Nanobody mutations against a DUF2019 domain-containing protein

The target is a DUF2019 domain-containing protein from Gammaproteobacteria, and the sequence used here may represent a single domain of it. The binder, a nanobody, sits against a patch of helices and adjoining loop that mixes hydrophobic and charged side chains. Every structure and binding outcome described here is predicted by computation, not measured.

Target sequence: MAISEGDWNKFKELRKIALERFHLGVLSNAKSVSENEALSPVNRYRTLCRLVMGRDKDIVRIFDGFSRSWALDSLALMVAHDLLTDTELEVLSEGARDAISYAVRQPYEINWVDLPESAP

Starting nanobody: EVQLVESGGGLVQPGGSLTLSCAASGFTDEIIFMAWYRQAPGKKRELVAGVTLEGFTLYMDSVKGRFTISRDNAKNSVYLQMNSLRAEDTAVYYCAADSGKNYEYHYWGQGTLVTVSS

Co-folded model of the target and the binder:
């Protein structure tokens, strides 16, 4: 239940890696949205708003709980959003890896808005 | 095509030092994470050290304090300074890189052999 000091120190390091990936992933997705000429400018704009606003809620949920008691839950959320690889997780103890093994990886996808150009 | 080319391996005495280098080429996207892995005979490949684009580092416990990872983003290169080498550090060392688009997918070099023996 309680995180060991060794795992806590590794969590702090892994969290920085995951957070950097989170930000770079959002920026990569925003570029893809902006460049998708198959969608109208209004639909690209709406998709971009959905993307940024949704990810802004997620960053709080995943990363703001910075404490020993929340660390394993935060790690599980990082794994669930595919922000840490299995080989990186090997720096954690077996107990910590087992505790977060329930996380199912669901990589982020762009949720495209593709509505007709009817009146707003 | 993406290529990672390692260099700097060799034979060194216990307590000695060695610097590994890896140059990455062919990437069209930013390289988010660069790392060194190693594989000793009969063992699984294991992460030794990694460094992010912003310079955050991760080390396995057995090398922390002895090895230092660094990167030069302008050259797309990563380095591993290995000090106080031990016989247990004997392995093939592989450079790896991750662009962040494909989390299951690391690009790997061919490996460079490090032998620590008397």
């Amino acid at each position: 239940m309680a995180i060991s000091e060794g795992d806590w120190n590794k969590f702090k390091e892994l969290r920085k890696i995951a957070l950097e990936r989170f930000h770079l992933g959002v920026l990569s997705n925003a570029k893809s949205v902006s460049e998708n000429e198959a969608l109208s400018p209004v639909n690209r704009y709406r998709t971009l708003c959905r993307l940024v606003m949704g990810r802004d809620k997620d960053i709080v949920r995943i990363f703001d709980g910075f404490s020993r008691s929340w660390a394993l839950d935060s790690l599980a959320l990082m794994v669930a959003h595919d922000l840490l690889t299995d080989t990186e997780l090997e720096v954690l103890s077996e107990g910590a890896r087992d505790a977060i093994s329930y996380a199912v990886r669901q990589p982020y996808e762009i949720n495209w808005v593709d509505l007709p150009e009817s009146a707003p | 095509e993406v290529q990672l080319v390692e260099s700097g391996g060799g034979l060194v005495q216990p307590g000695g030092s060695l610097t590994l280098s890896c140059a990455a080429s062919g990437f069209t996207d930013e390289i988010i994470f660069m790392a060194w892995y190693r594989q000793a005979p009969g063992k699984k490949r294991e992460l030794v050290a990694g460094v992010t684009l912003e310079g955050f580092t991760l080390y396995m416990d057995s090398v922390k304090g002895r090895f230092t990872i660094s990167r030069d983003n302008a050259k797309n290169s990563v380095y591993l300074q290995m000090n106080s080498l031990r016989a247990e550090d004997t392995a093939v060392y592989y450079c790896a890189a991750d662009s962040g688009k494909n989390y299951e997918y690391h690009y790997w070099g061919q490996g460079t052999l490090v032998t620590v023996s008397s």

Residues are numbered sequentially along each chain, not by an antibody scheme. At the start, the nanobody's CDR2 loop lies along the target helix that carries K10, I17 and E20, while CDR1 touches target I17, L24 and E88. CDR3 reaches target R21 and D82, and the framework meets target K10, E13 and T87. Each mutant is made from, and compared with, the baseline, meaning the best design so far. All mutations are in the nanobody.

1. Q: L58 in CDR2 rests against target E13, L14, I17 and V91. What does L58->Y do? A: It is expected to reduce affinity greatly, so the starting design remains the baseline. No reliable binding pose emerges. A likely reason is that this largely hydrophobic patch fits leucine but cannot accommodate a longer, rigid ring with a polar tip.

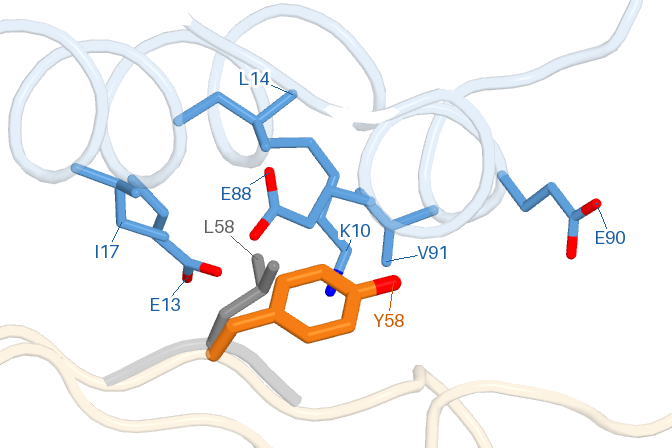
L58->Y laid onto the earlier design's pose, with the old side chain gray, the new one orange and target residues, including E13, L14, I17 and V91, blue. Dashes in these pictures mark polar contacts in a single prediction; the text counts only contacts that most of the models share.

2. Q: T52 in CDR2 touches target I17 and E20 and forms a hydrogen bond with the latter. How does T52->R fare? A: The mutant scores far below the baseline and is dropped. Its placement on the target is uncertain. Although arginine could in principle pair with target E20, it is probably too long for the space threonine occupies.

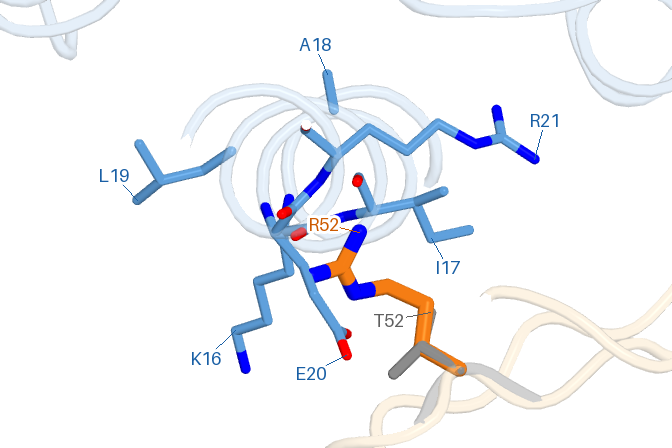
T52->R laid onto the earlier design's pose, near target K16, I17, E20 and R21.

3. Q: E104 in CDR3 has no consistent contact with the target. What follows from E104->Q? A: This mutation is expected to enhance affinity and enters the baseline. Q104 hydrogen-bonds to the backbone of target L84 and lies against target T85 and R105. Elsewhere, nanobody K44 gains a salt bridge with target E90, nanobody L47 meets target E88, and nanobody Y103 meets target R21. Removing a negative charge plausibly lets CDR3 settle beside an acidic stretch of the target, while the amide supplies a hydrogen-bond donor that glutamate lacks.

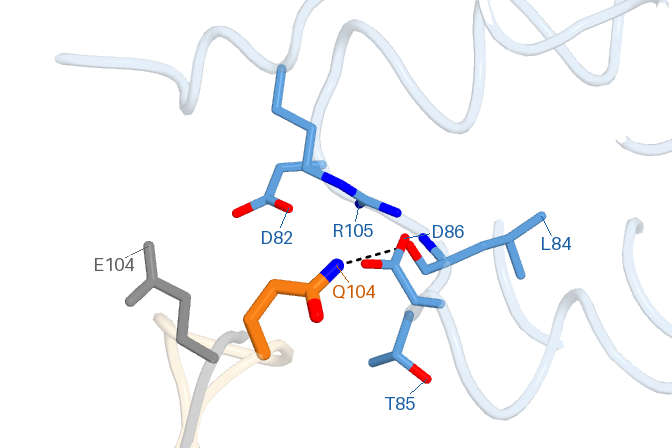
E104->Q with target D82, L84, T85, D86 and R105.

4. Q: T52 in CDR2 contacts target I17 and E20, and K101 in CDR3 hydrogen-bonds to target N29. What is the effect of T52->V + K101->S? A: A much weaker binder is expected, and neither mutation is kept. The complex cannot be modelled with confidence. Valine resembles threonine in shape but has no hydroxyl to offer target E20, and serine may be too short to reach target N29. Either change, or both, could be responsible.

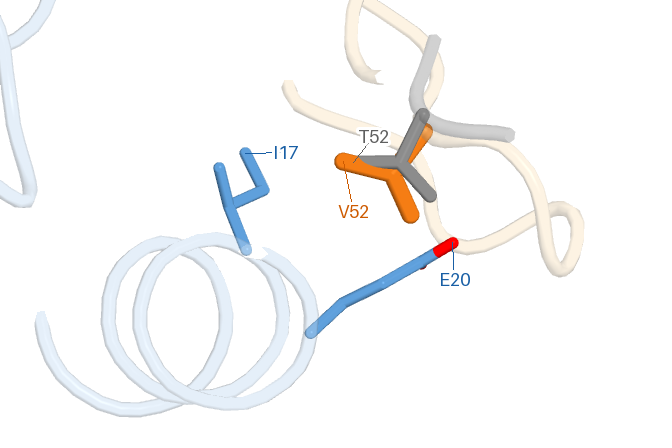
T52->V with target I17 and E20.

5. Q: In the present baseline, L58 of CDR2 sits among target L14, I17, E88 and V91. How does L58->N compare? A: It scores far below the baseline, so leucine stays. No dependable pose is found. Asparagine is close to leucine in size but polar, so this result and the tyrosine result together suggest that the patch needs both hydrophobic character and a suitable shape.

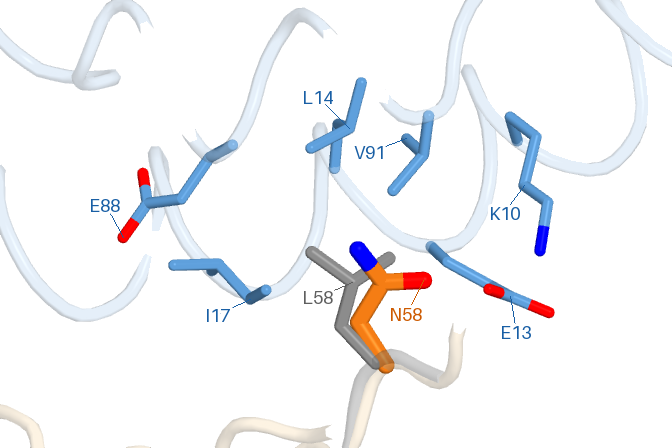
L58->N laid onto the earlier design's pose, near target L14, I17, E88 and V91.

6. Q: F56 in CDR2 leans on target K16. What happens with F56->L? A: Affinity is expected to be sharply reduced, and the baseline is unchanged. The prediction does not settle on a bound arrangement. Branched leucine may lie less well along the lysine side chain than a flat ring does, but there are no trustworthy contacts to confirm this.

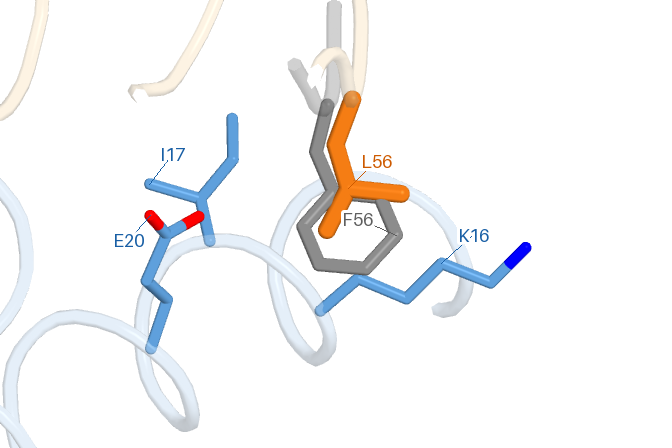
F56->L with target K16, I17 and E20.

7. Q: Y103 in CDR3 touches target R21 and L83 and hydrogen-bonds to the backbone of that arginine. What does Y103->W change? A: The mutant scores about level with the baseline and is not adopted. W103 keeps both neighbors but directs its hydrogen bond to the backbone of target D82, while nanobody F33 loses contact with target I17. The larger ring seems to trade one set of interactions for another of similar worth.

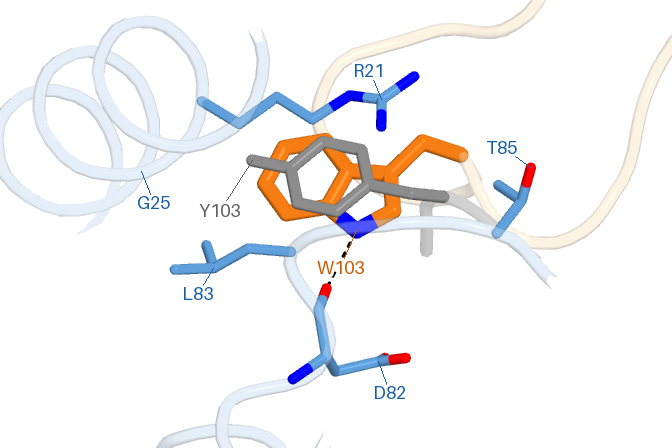
Y103->W with target R21, G25, D82, L83 and T85.

8. Q: In CDR1, I32 contacts target L24, and F33 contacts target I17, R21 and E88. How does I32->L + F33->R turn out? A: The pair is expected to reduce affinity substantially and is discarded. No convincing pose results. Replacing a ring with a positive charge beside target R21 is a plausible cause, although the altered branching at nanobody position 32 may also matter, and neither mutation is tested alone.

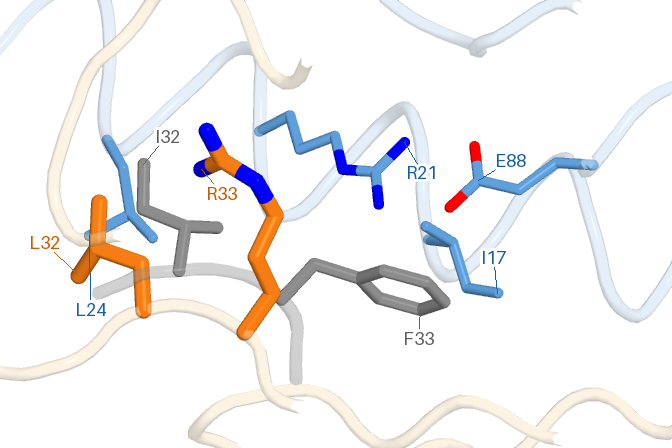
I32->L + F33->R with target I17, R21, L24 and E88.

9. Q: E54 in CDR2 lies against target E20 and makes a backbone hydrogen bond with it, which puts two negative charges close together. What does E54->H do? A: This mutant is expected to be a far weaker binder, so glutamate remains. H54 still touches and hydrogen-bonds to target E20, though the backbone bond is gone, and nanobody Y103 gains contact with target D82. The loop may be disturbed, but the contacts do not readily explain so large a drop.

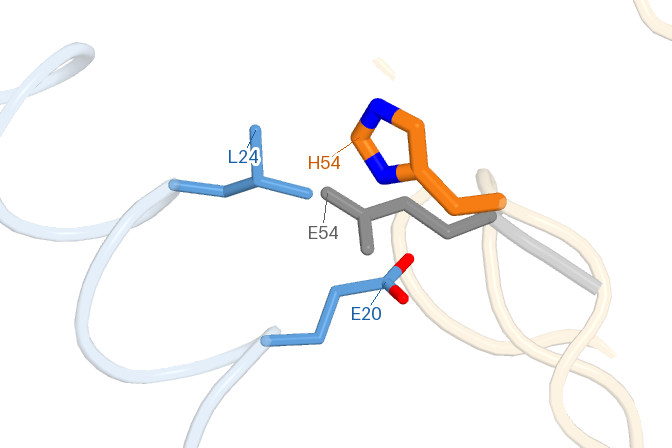
E54->H with target E20 and L24.

10. Q: Y103 in CDR3 still rests on target R21 and L83, with a hydrogen bond to the arginine's backbone. How does Y103->I fare? A: It scores above the baseline and replaces it. I103 gives up the hydrogen bond but contacts target R21, D82, L83, L84 and T85. A compact, branched hydrophobic side chain appears to nestle against this target loop better than tyrosine or tryptophan does.

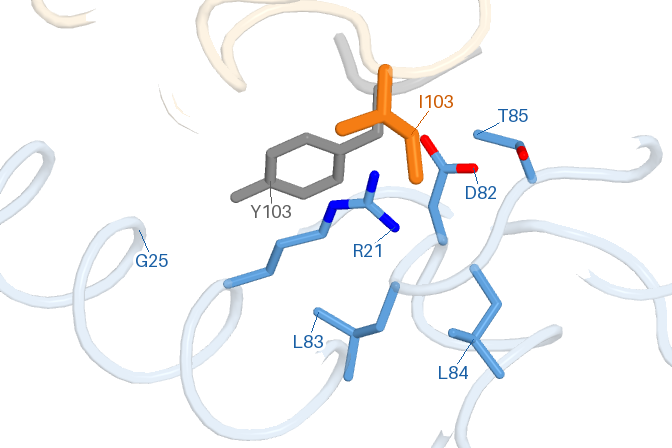
Y103->I with target R21, D82, L83, L84 and T85.

11. Q: E54 in CDR2 retains its backbone hydrogen bond and close approach to the like-charged target E20. What is the effect of E54->S? A: Expected affinity is essentially unchanged, and the baseline stands. S54 preserves the backbone bond and adds another hydrogen bond to target E20. Since removing the charge brings no clear gain, the repulsion may cost little, or its relief may be offset by lost packing.

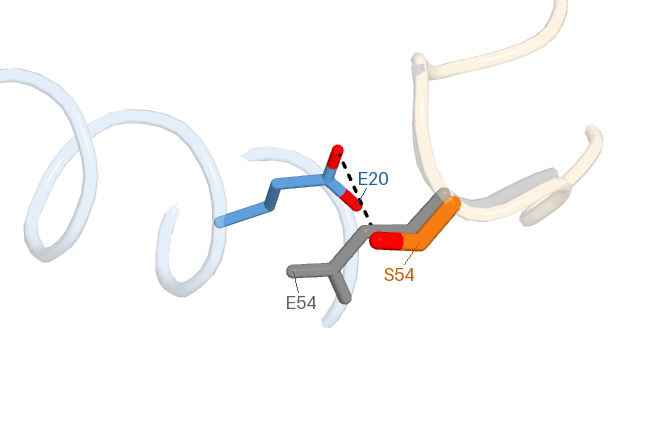
E54->S with target E20.

12. Q: Neither S99 nor G100 in CDR3 touches the target consistently. What follows from S99->T + G100->V? A: A stronger binder is expected, and both mutations are carried forward. V100 reaches target L24 and S28, whereas T99 still has no lasting contact. Nanobody I32 also picks up target R21, and nanobody Q104 picks up target D82. Valine may cover exposed helix surface, and both branched residues may stiffen the loop, but their contributions cannot be separated.

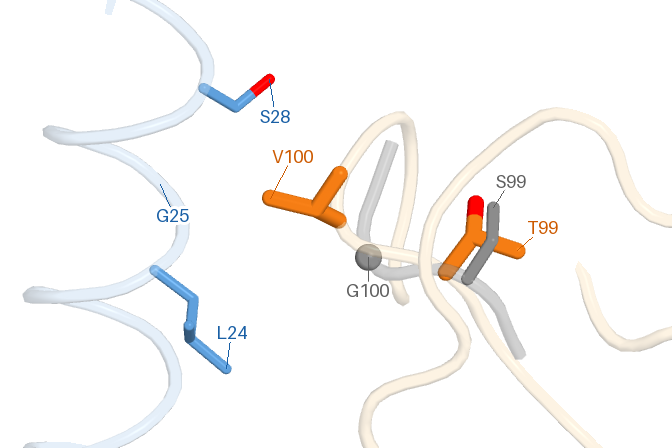
S99->T + G100->V with target L24, G25 and S28.

13. Q: D98 in CDR3 forms a salt bridge with target R21 and sits near the negative charge of target E88. How does D98->E compare? A: The two designs score about the same, so the baseline keeps aspartate. E98 has the same attraction and the same repulsion, which probably explains the tie. Nanobody L53 gains contact with target L24, while nanobody I32 and F33 lose target R21 and E88, respectively.

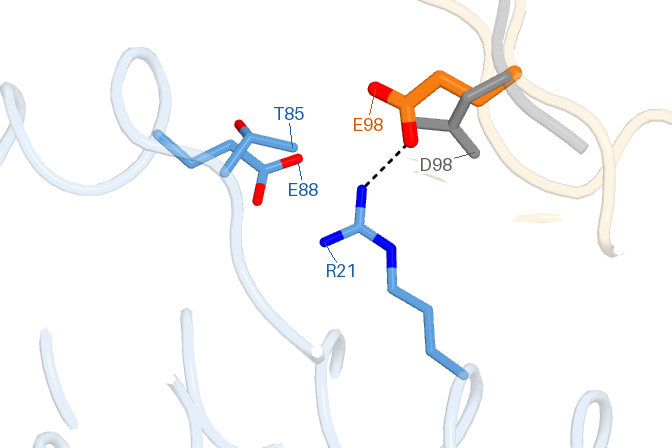
D98->E with target R21, T85 and E88.

14. Q: The ring of F56 in CDR2 lies along target K16. What happens with F56->N? A: Little change in affinity is expected, and phenylalanine is retained. N56 still touches target K16 and adds a hydrogen bond to target E20. That bond, which leucine's side chain cannot make, may compensate for the missing ring.

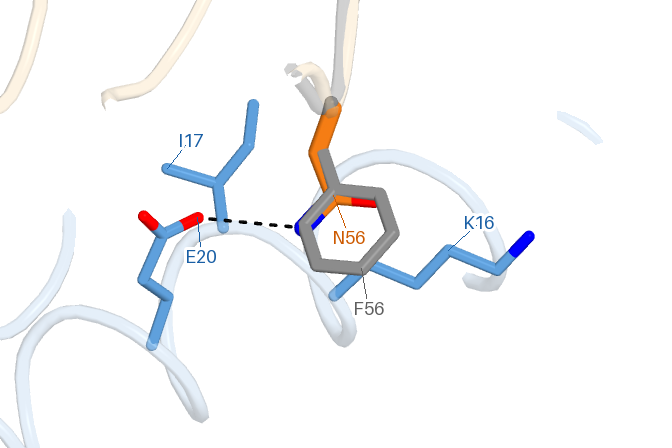
F56->N with target K16, I17 and E20.

15. Q: With CDR3 now altered at positions 99, 100 and 103, E54 in CDR2 still touches target E20 and bonds to it through the backbone. What does E54->H do in this setting? A: It is expected to reduce affinity and is left out. This time H54 keeps the backbone bond and the packing, and adds a further hydrogen bond to target E20. Loss of the backbone bond therefore cannot account for both histidine results, and the cause remains unclear.

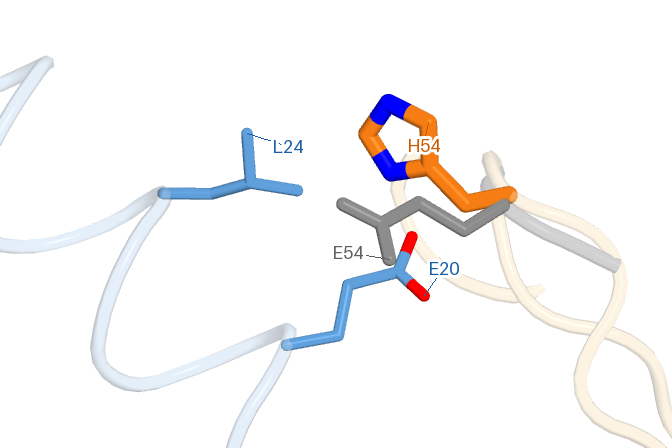
E54->H beside target E20 and L24.

16. Q: F33 in CDR1 sits against target I17 and E88. How does F33->Y turn out? A: The mutant scores below the baseline, which keeps phenylalanine. Y33 touches target E88 and hydrogen-bonds to it, but no longer contacts target I17. The hydroxyl may shift the ring, and the new bond may not repay the cost of stripping water from the polar groups.

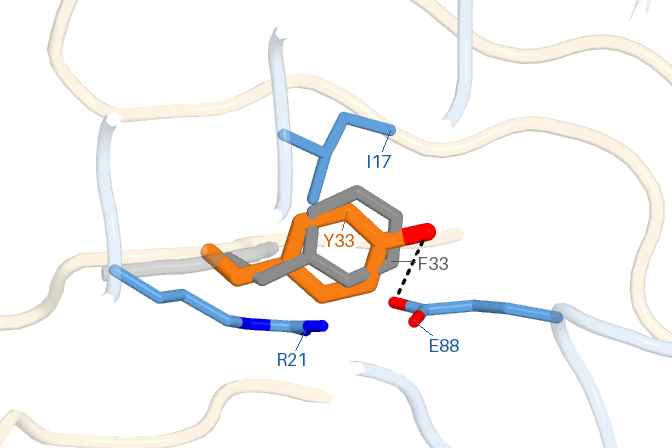
F33->Y with target I17, R21 and E88.

17. Q: D98 in CDR3 pairs with target R21 while lying close to the like-charged target E88. What is the effect of D98->I? A: Enhanced affinity is expected, and the mutant becomes the baseline. I98 only grazes target R21, T85 and E88. Nanobody L53, Q104 and H106 gain contacts with target L24, R105 and T85, respectively, while nanobody F33 loses target I17 and nanobody I103 loses target R21 and T85. Because glutamate makes no difference here, the benefit plausibly comes from removing the charge near target E88 and letting the loops resettle, even at the price of a salt bridge.

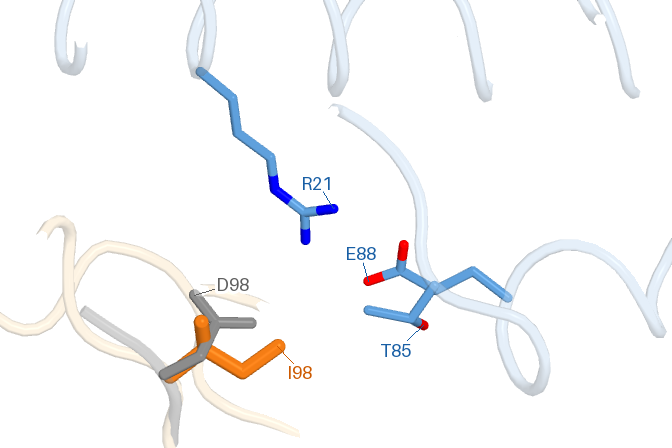
D98->I with target R21, T85 and E88.

The best design overall is mutant 17, which carries D98->I + S99->T + G100->V + Y103->I + E104->Q, all in CDR3. It is expected to be a much stronger binder than the starting nanobody, and its interface is predicted with confidence.

Final nanobody: EVQLVESGGGLVQPGGSLTLSCAASGFTDEIIFMAWYRQAPGKKRELVAGVTLEGFTLYMDSVKGRFTISRDNAKNSVYLQMNSLRAEDTAVYYCAAITVKNIQYHYWGQGTLVTVSS

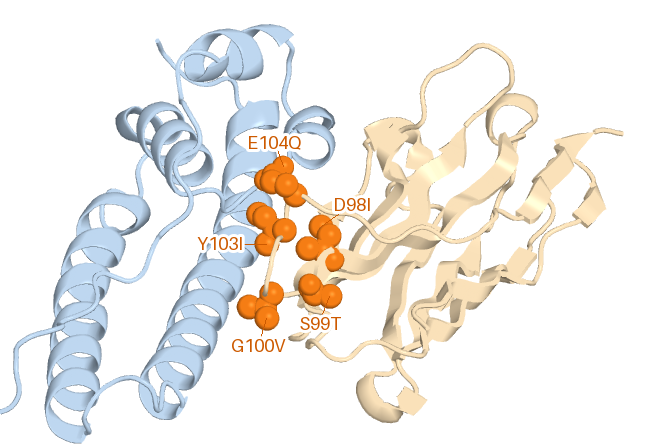
The whole final complex, with the target pale blue, the nanobody pale orange and the side chains that differ from the start shown as orange spheres.

For this target, the predictions favor a CDR2 that fits closely along the helix. That means leucine at nanobody position 58, against target L14, I17 and V91, and a small, hydrogen-bonding threonine at 52, beside target I17 and E20. Nanobody position 56 accepts phenylalanine or asparagine, 54 accepts glutamate or serine, and 33 in CDR1 does better with phenylalanine than with tyrosine. In the modelled framework, K44, D61 and K64 form salt bridges with target E90, K10 and E13, and nanobody Y37 hydrogen-bonds to target T87, although no mutant tests these contacts.

In CDR3, the predictions favor uncharged side chains facing the target's acidic stretch from D82 to E88: isoleucine at nanobody positions 98 and 103, and glutamine at 104. They also favor threonine at 99 together with valine at 100, the latter lying on target L24 and S28. They disfavor acidic residues at nanobody positions 98 and 104, tyrosine or asparagine at 58, arginine at 52, histidine at 54 and leucine at 56, as well as the pairs T52->V + K101->S and I32->L + F33->R. An added hydrogen bond alone is a poor guide to predicted affinity here, where shape and the surrounding charges appear to matter more.